# Mutating a nanobody against an RloB domain-containing protein

The target, an RloB domain-containing protein from Gammaproteobacteria: MSKPKRRAGRKSRRVSVTSLLIVGEGVHDRAFLNHMKGLYDDRHNGQTIKVESSDGGSPGNIIRAACKQKEAAYDRRFVLMDGDVEITEKDWSSAKKHGIEIIISNPVCLEGMLLSVLGERAGVDGSQCKAKLKPYLGGPPTNKASYEKSFPKPVLDETDKEEIVKLRALMSNSTQ

The starting nanobody, numbered sequentially along the chain: EVQLVESGGGLVQAGGSLRLSCVASGITVEENALAWYRQPPGNERDWVATIVRKKIVYADSVKGRFTVSRDNAKNTLYLQMNSLEPEDTATYYCWDFSSKIWGQGTLVTVSS

This is the structural model for those sequences.
């Protein structure tokens, strides 16, 4: 008495729902990451995306925020950090230990990286970068809609800025 | 209120040239991300080009043949189309990314 046990229906091509977590330094990072999520997240690509922000700007705080998200809840975890902060050996070791990858916004910070996407010169520090980026935003930097003015999909698709290339590949699930 | 009005479409022979205009109001062409799209007969709208400040991005199918420019004083976006082919036949639309407003479109027909 043997009845062939029916397998789960998907055999030769595995389509699994993977989960991606990206943690930004603060509310500006979260707003921009959510803008990109709105452009690149496709519910048919086999992935869900969660965007969070940390309470502070230190690398340790950002990594800790990514660790507090249950490991079993996410297949891939990334953090986005400003380029003008020092990442200690302890921070690198902690990220590696927990399988968290680090993306660094260069030059200077998120806003410096975004200025570079537009072909503009970054400020010398974070405050100058924020001031220089402000005219390119359609509203508050804490609102994802503000980034539609100067960072529409065709601009983000075309750029070879490493951080954006990585982020759009992650969010579109195209590296799988 | 944002308005975009395209003009300059018409019938042109293959190999010919045509210049489209998109007059904007309610926004400035200098400060806003604007785009040209086209819809071939019976097909979906295809992206053609985008301009944001000094940055211009083109679809591969039109690179080297089409040029985007603007006149800030007239608040007008232009599409210069050279070396036109029958495959360029479409209704051409202007689009503003911020307000999500389309123009009414202008028809371009390229005959062989």
């Amino acid at each position: 008495m043997s009845k062939p046990k029916r397998r789960a229906g998907r055999k030769s091509r595995r389509v699994s729902v993977t989960s991606l977590l990206i943690v930004g330094e603060g509310v500006h990072d979260r707003a921009f990451l959510n803008h990109m999520k709105g452009l690149y997240d496709d519910r048919h690509n086999g992935q869900t995306i969660k965007v969070e922000s940390s309470d502070g700007g230190s690398p340790g705080n950002i990594i800790r925020a990514a660790c507090k998200q249950k490991e079993a809840a996410y297949d891939r975890r990334f953090v986005l950090m400003d380029g003008d902060v020092e990442i200690t050996e302890k921070d690198w070791s902690s990220a590696k230990k927990h399988g968290i990858e680090i993306i660094i916004s260069n030059p200077v910070c998120l806003e410096g990286m975004l200025l570079s996407v537009l072909g503009e010169r970054a400020g010398v520090d974070g405050s100058q970068c924020k001031a220089k980026l402000k005219p390119y935003l359609g509203g508050p930097p804490t609102n994802k809609a503000s980034y539609e003015k100067s960072f529409p999909k065709p601009v983000l698709d075309e750029t070879d800025k490493e951080e954006i290339v990585k982020l759009r590949a992650l969010m579109s699930n195209s590296t799988q | 209120e944002v308005q975009l009005v395209e003009s300059g479409g018409g019938l042109v022979q293959a190999g010919g040239s045509l210049r489209l205009s998109c007059v904007a109001s309610g926004i400035t062409v200098e400060e806003n991300a604007l785009a040209w799209y086209r819809q071939p007969p019976g097909n979906e709208r295809d992206w053609v080009a985008t301009i944001v400040r000094k940055k211009i991005v083109y679809a591969d199918s039109v690179k080297g043949r089409f040029t985007v420019s603007r006149d800030n004083a007239k608040n007008t976006l232009y599409l210069q189309m050279n070396s036109l082919e029958p495959e360029d036949t479409a209704t051409y639309y202007c689009w503003d990314f911020s307000s999500k407003i389309w123009g009414q479109g202008t028809l371009v027909t390229v005959s062989s």

Nothing was tested at the bench; every structure and effect on binding is a model's prediction.

1. V57T lowered predicted affinity. The binder's V57, in CDR2, had rested against the target's E158, and with threonine the model could not place the nanobody reliably. The two side chains are similar in size, so trading a methyl for a hydroxyl may have cost useful nonpolar contact.

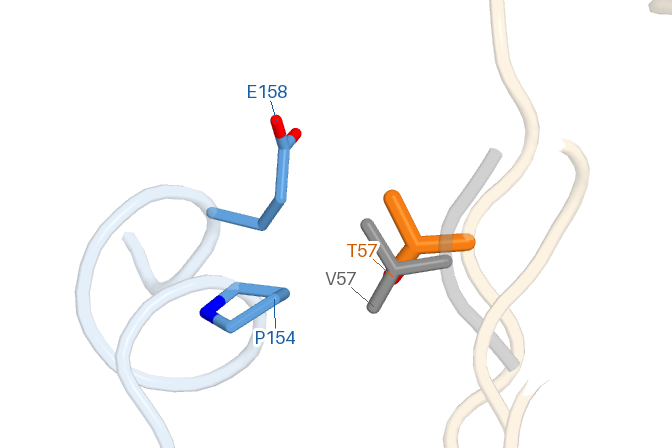
V57T near the target's P154 and E158, with the old side chain gray, the new one orange and target residues blue. Here and below, any dashes link polar atoms that lie close in one sampled model; a bond that most other predictions lack is treated as absent in the text.

2. For F97P, the predicted call was reduced binding. The CDR3 phenylalanine had lain against the target's P152 and P154, and no dependable pose survived its loss. Aromatic faces pair well with proline rings, whereas a proline here would offer less surface and constrain the loop.

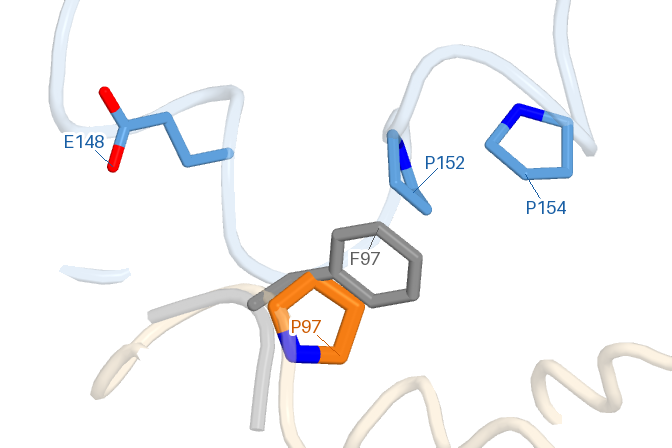
F97P beside the target's E148, P152 and P154.

3. T50A/V57Y/S98N/K100H appeared detrimental to modelled binding, and the pose became uncertain. The binder's T50 and S98 had made little or no contact, but V57 had touched the target's E158, and K100 had formed a salt bridge with its E148. Mostly uncharged histidine would replace that lysine poorly, though no single mutation could be blamed.

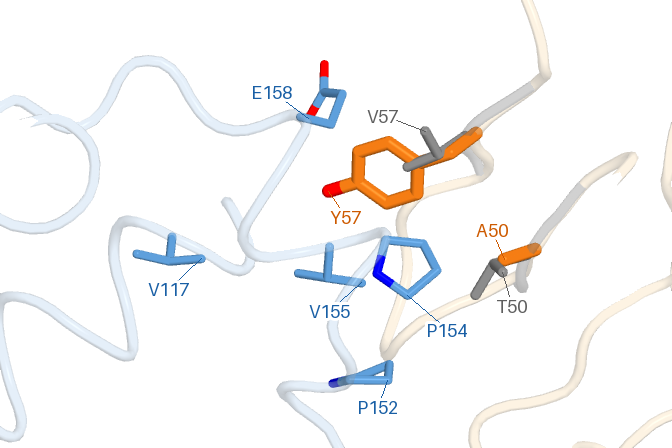
V57Y and T50A laid onto the template's pose, near the target's V117, P152, P154, V155 and E158.

4. With T50P/R53F/F97S/S98D, computed affinity declined, and no trustworthy complex emerged. The binder's R53 had leaned on the target's Y136, and F97 on P152 and P154. Losing the F97 ring or forcing proline into the strand at 50 could have hurt, but the effects were inseparable.

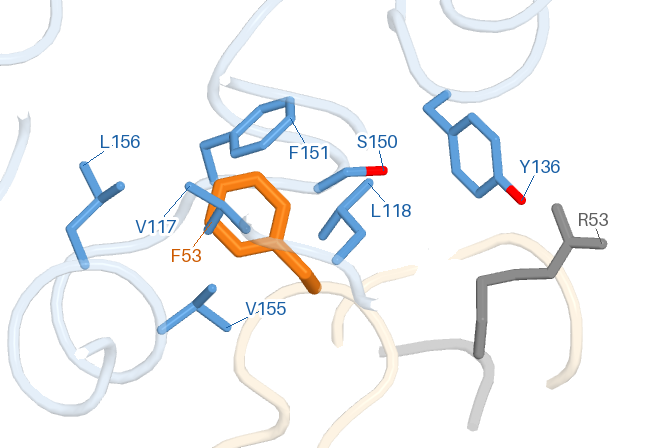
R53F laid onto the template's pose, with target residues including L118, Y136 and S150.

5. E31Q/K55L was predicted to enhance affinity and became the template. The binder's residue 31, in CDR1, grazed the target's K149 before and after. In CDR2, position 55 traded a salt bridge with E158 for contact with the target's L118 and V155, a nonpolar patch that plausibly suited leucine. The framework's W47 also reached E158, while its D60 came near that like charge. The leucine looked the likelier contributor, though it was not tried alone.

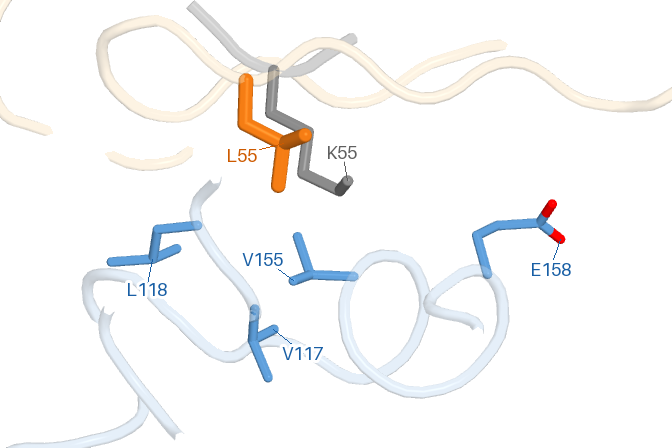
K55L among the target's V117, L118, V155 and E158.

6. Against the new template, Q31F/S98I came out about equivalent in predicted binding and was not kept. The binder's F31 only brushed the target's K149, as glutamine had. In CDR3, I98 settled against E148 and K149, which serine had merely skimmed. Extra grease beside these charged residues apparently bought little.

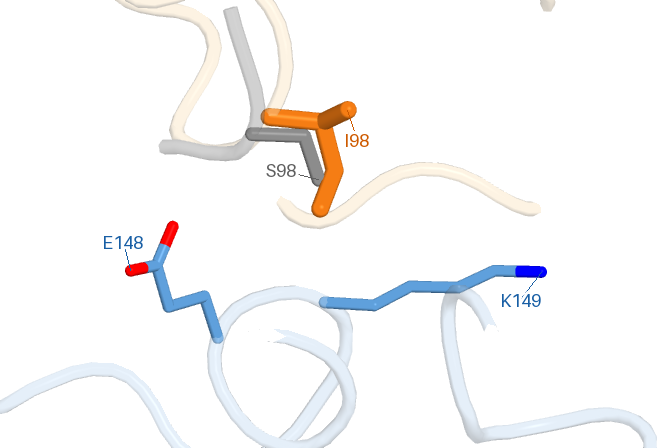
S98I next to the target's E148 and K149.

7. R53F raised predicted affinity greatly and joined the template. This CDR2 position lay against the target's Y136 with either side chain, so the partner stayed the same while the chemistry changed. Phenylalanine probably made a better ring-to-ring fit, and it removed a positive charge from the neighbourhood of the target's K149.

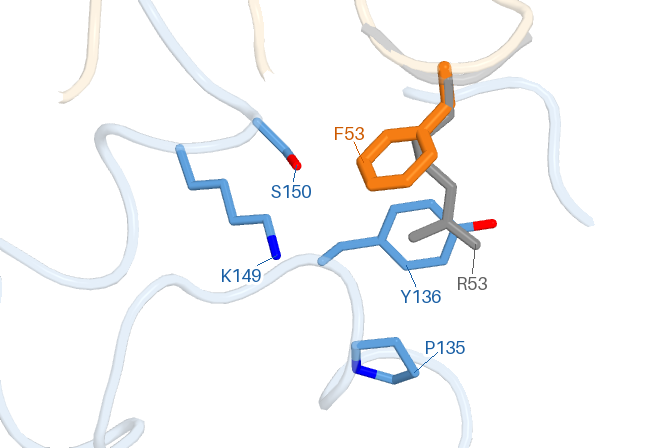
R53F with the target's P135, Y136, K149 and S150.

8. The call on A33Q was sharply reduced predicted binding. The small CDR1 alanine had sat against the target's P152, and with glutamine the model found no convincing arrangement. The surfaces probably met too closely here to admit a longer, polar side chain.

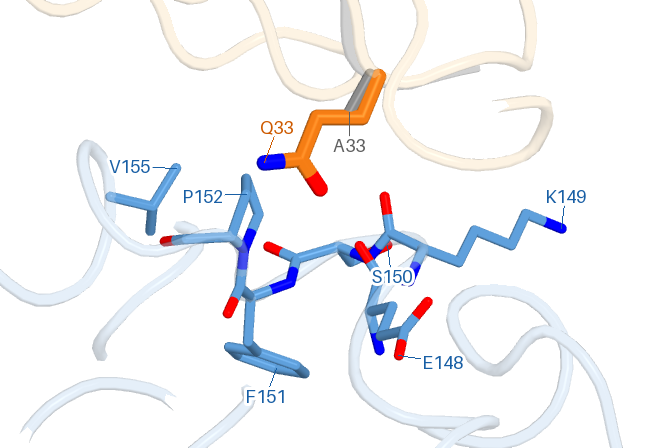
A33Q laid onto the template's pose, with target residues including K149, S150 and P152.

9. E30K/Q31D/F53R/S98T appeared harmful to modelled binding. The binder's residue 30 stayed off the target, while 31 and 98 remained at the fringe of its K149. The restored R53 still met Y136 and hydrogen-bonded to the target's P135 backbone, but it also put positive charge near K149. That repulsion, along with the missing ring, may have outweighed the new bond.

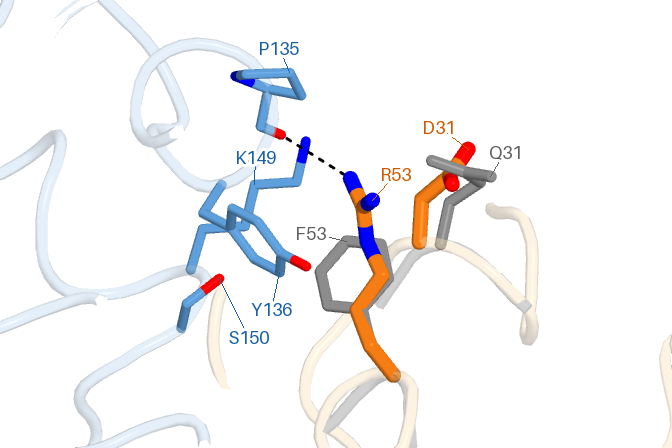
F53R and Q31D near the target's P135, Y136, K149 and S150.

10. For T50A/L55I/V57R/F97W, expected affinity fell steeply, and the pose could no longer be trusted. The binder's T50 had been marginal, but the other mutations altered established contacts: L55 with the target's L118 and V155, V57 with E158, and F97 with P152 and P154. Isoleucine and tryptophan preserved nonpolar character, so shape may have mattered, although the arginine or alanine could also have been responsible.

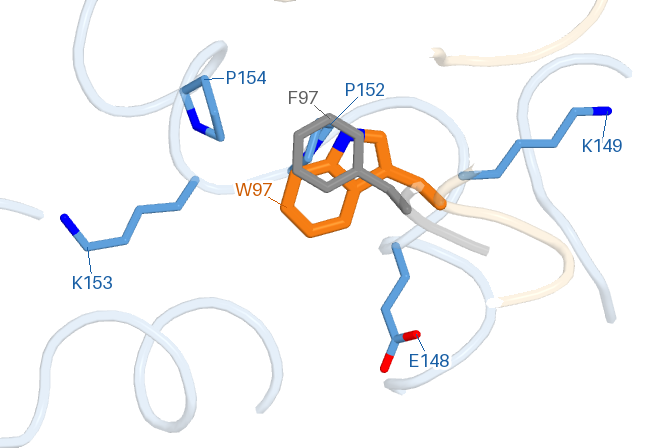
F97W with target residues including P152, K153 and P154.

11. E30S/F53R was classed as strongly affinity-reducing by the model. The binder's residue 30 had no lasting target contact in either form. R53 kept touching the target's Y136, and the binder's A33 gained a backbone hydrogen bond with K149, to no net benefit. Together with candidates 7 and 9, this pointed to losing phenylalanine as the main cost.

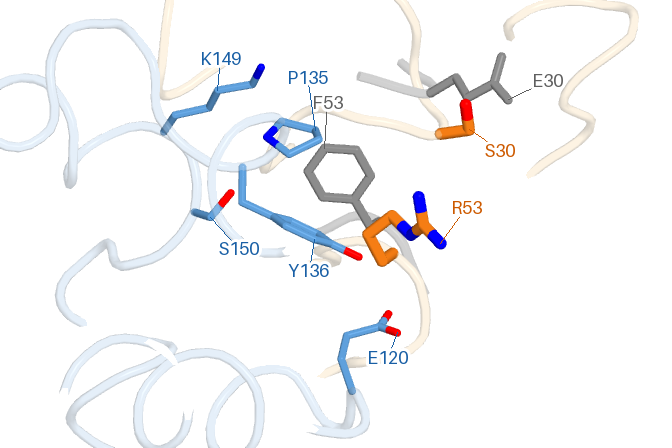
F53R and E30S with the target's E120, P135, Y136, K149 and S150.

12. V29I scored about level with the template in predicted binding and was set aside. Neither side chain at this CDR1 position made steady contact with the target, consistent with an extra carbon making little difference.

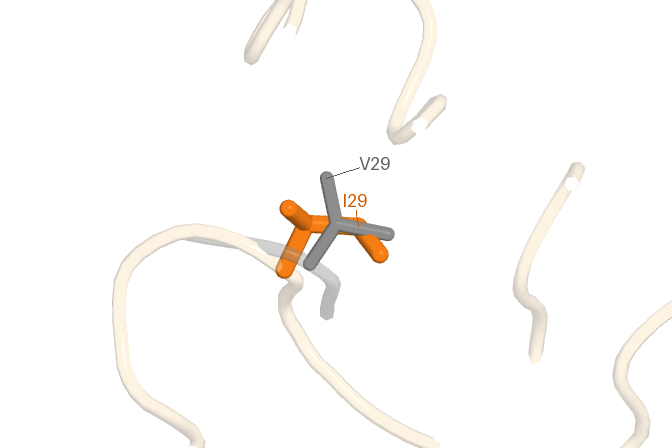
V29I, with no target residue close enough to be drawn.

13. L55F/Y58H lowered computed affinity substantially. The binder's F55 kept the target's V155 but left L118 for E158 and T159, and residue 58 lost its faint touch on E158. Elsewhere, the binder's W47 lost E158 and V52 shifted from P152 to L118, while A33 and S98 gained contact with K149. The bulkier ring may have pushed the interface out of register, though the histidine's share was unknown.

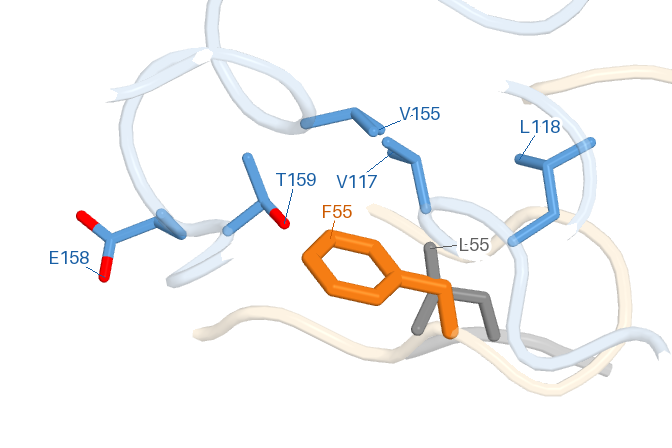
L55F among the target's V117, L118, V155, E158 and T159.

14. For V29I/Q31E/I56K/S98T, the prediction was enhanced binding, and this became the template. The binder's residues 29 and 56 stayed clear of the target, and 98 lost its slight contact with K149. Position 31 returned to its original glutamate, still only brushing that lysine. Charge attraction there was possible, but the contacts did not explain the gain.

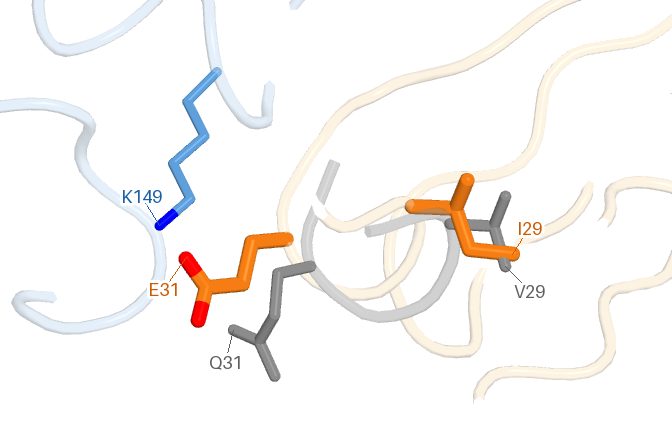
Q31E and V29I with the target's K149.

15. F53W/F97S appeared highly detrimental to predicted binding. The binder's W53 held on to the target's Y136 and hydrogen-bonded to S150, but lost phenylalanine's contact with K149. S97 gave up P152 and P154 and only skimmed E148 and K149, while the binder's V57 picked up P154. Uncovering the prolines was a plausible cause, though the tryptophan may have contributed.

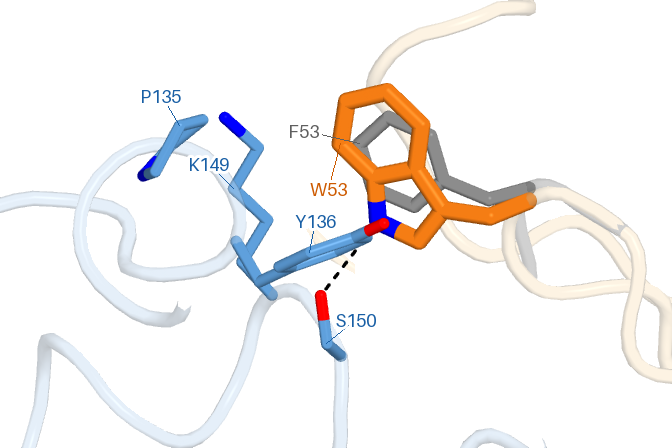
F53W near the target's P135, Y136, K149 and S150.

16. With E31K/L55V, modelled affinity dropped a long way. The binder's shorter V55 reached the target's L118 but no longer V155, and W47 lost contact with E158. K31 remained at the edge of the target's K149, now with a matching charge. Either poorer filling of the nonpolar patch or repulsion could have been at work.

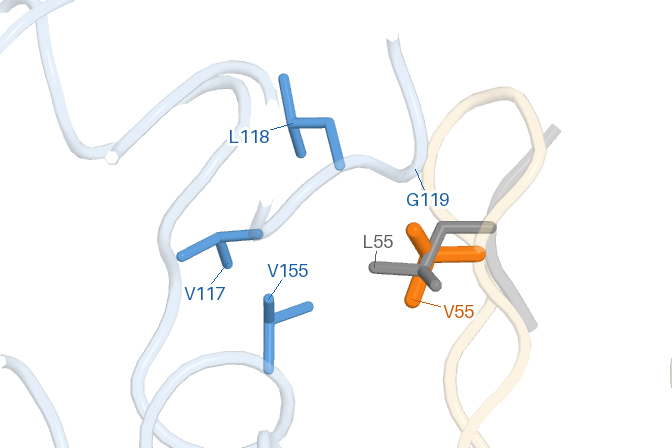
L55V beside the target's V117, L118, G119 and V155.

The best design was candidate 14, carrying V29I/R53F/K55L/I56K/S98T relative to the start. It had a confidently modelled interface and was predicted to bind far better than the starting nanobody.

Its sequence: EVQLVESGGGLVQAGGSLRLSCVASGITIEENALAWYRQPPGNERDWVATIVFKLKVYADSVKGRFTVSRDNAKNTLYLQMNSLEPEDTATYYCWDFTSKIWGQGTLVTVSS

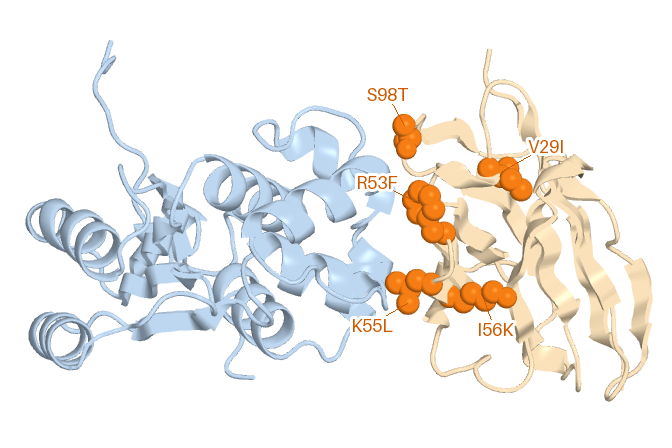
The whole final complex, with the target pale blue, the binder pale orange and side chains that differ from the start as orange spheres.

For this target, the predictions favor a well-fitted, mostly nonpolar binder surface. Phenylalanine at 53, against the target's Y136 and K149, had the clearest support. Leucine at 55 spanned L118 and V155, and phenylalanine at 97 covered P152 and P154. Around them, the binder kept a small A33 against P152, V52 against S150 and P152, W47 against P154 and E158, and V57 against E158. The binder's K100 and K63 formed salt bridges with E148 and E158, although neither was mutated alone.

The predictions argue against arginine at 53, glutamine at 33, threonine at 57 and proline at 97. Every candidate that replaced L55 or F97 fared worse, even with another hydrophobic residue, though most carried further mutations. Added nonpolar bulk at 29, 31 and 98 brought no clear gain in itself, so the model seemed to reward the right shape at the central contacts more than extra surface at the edge.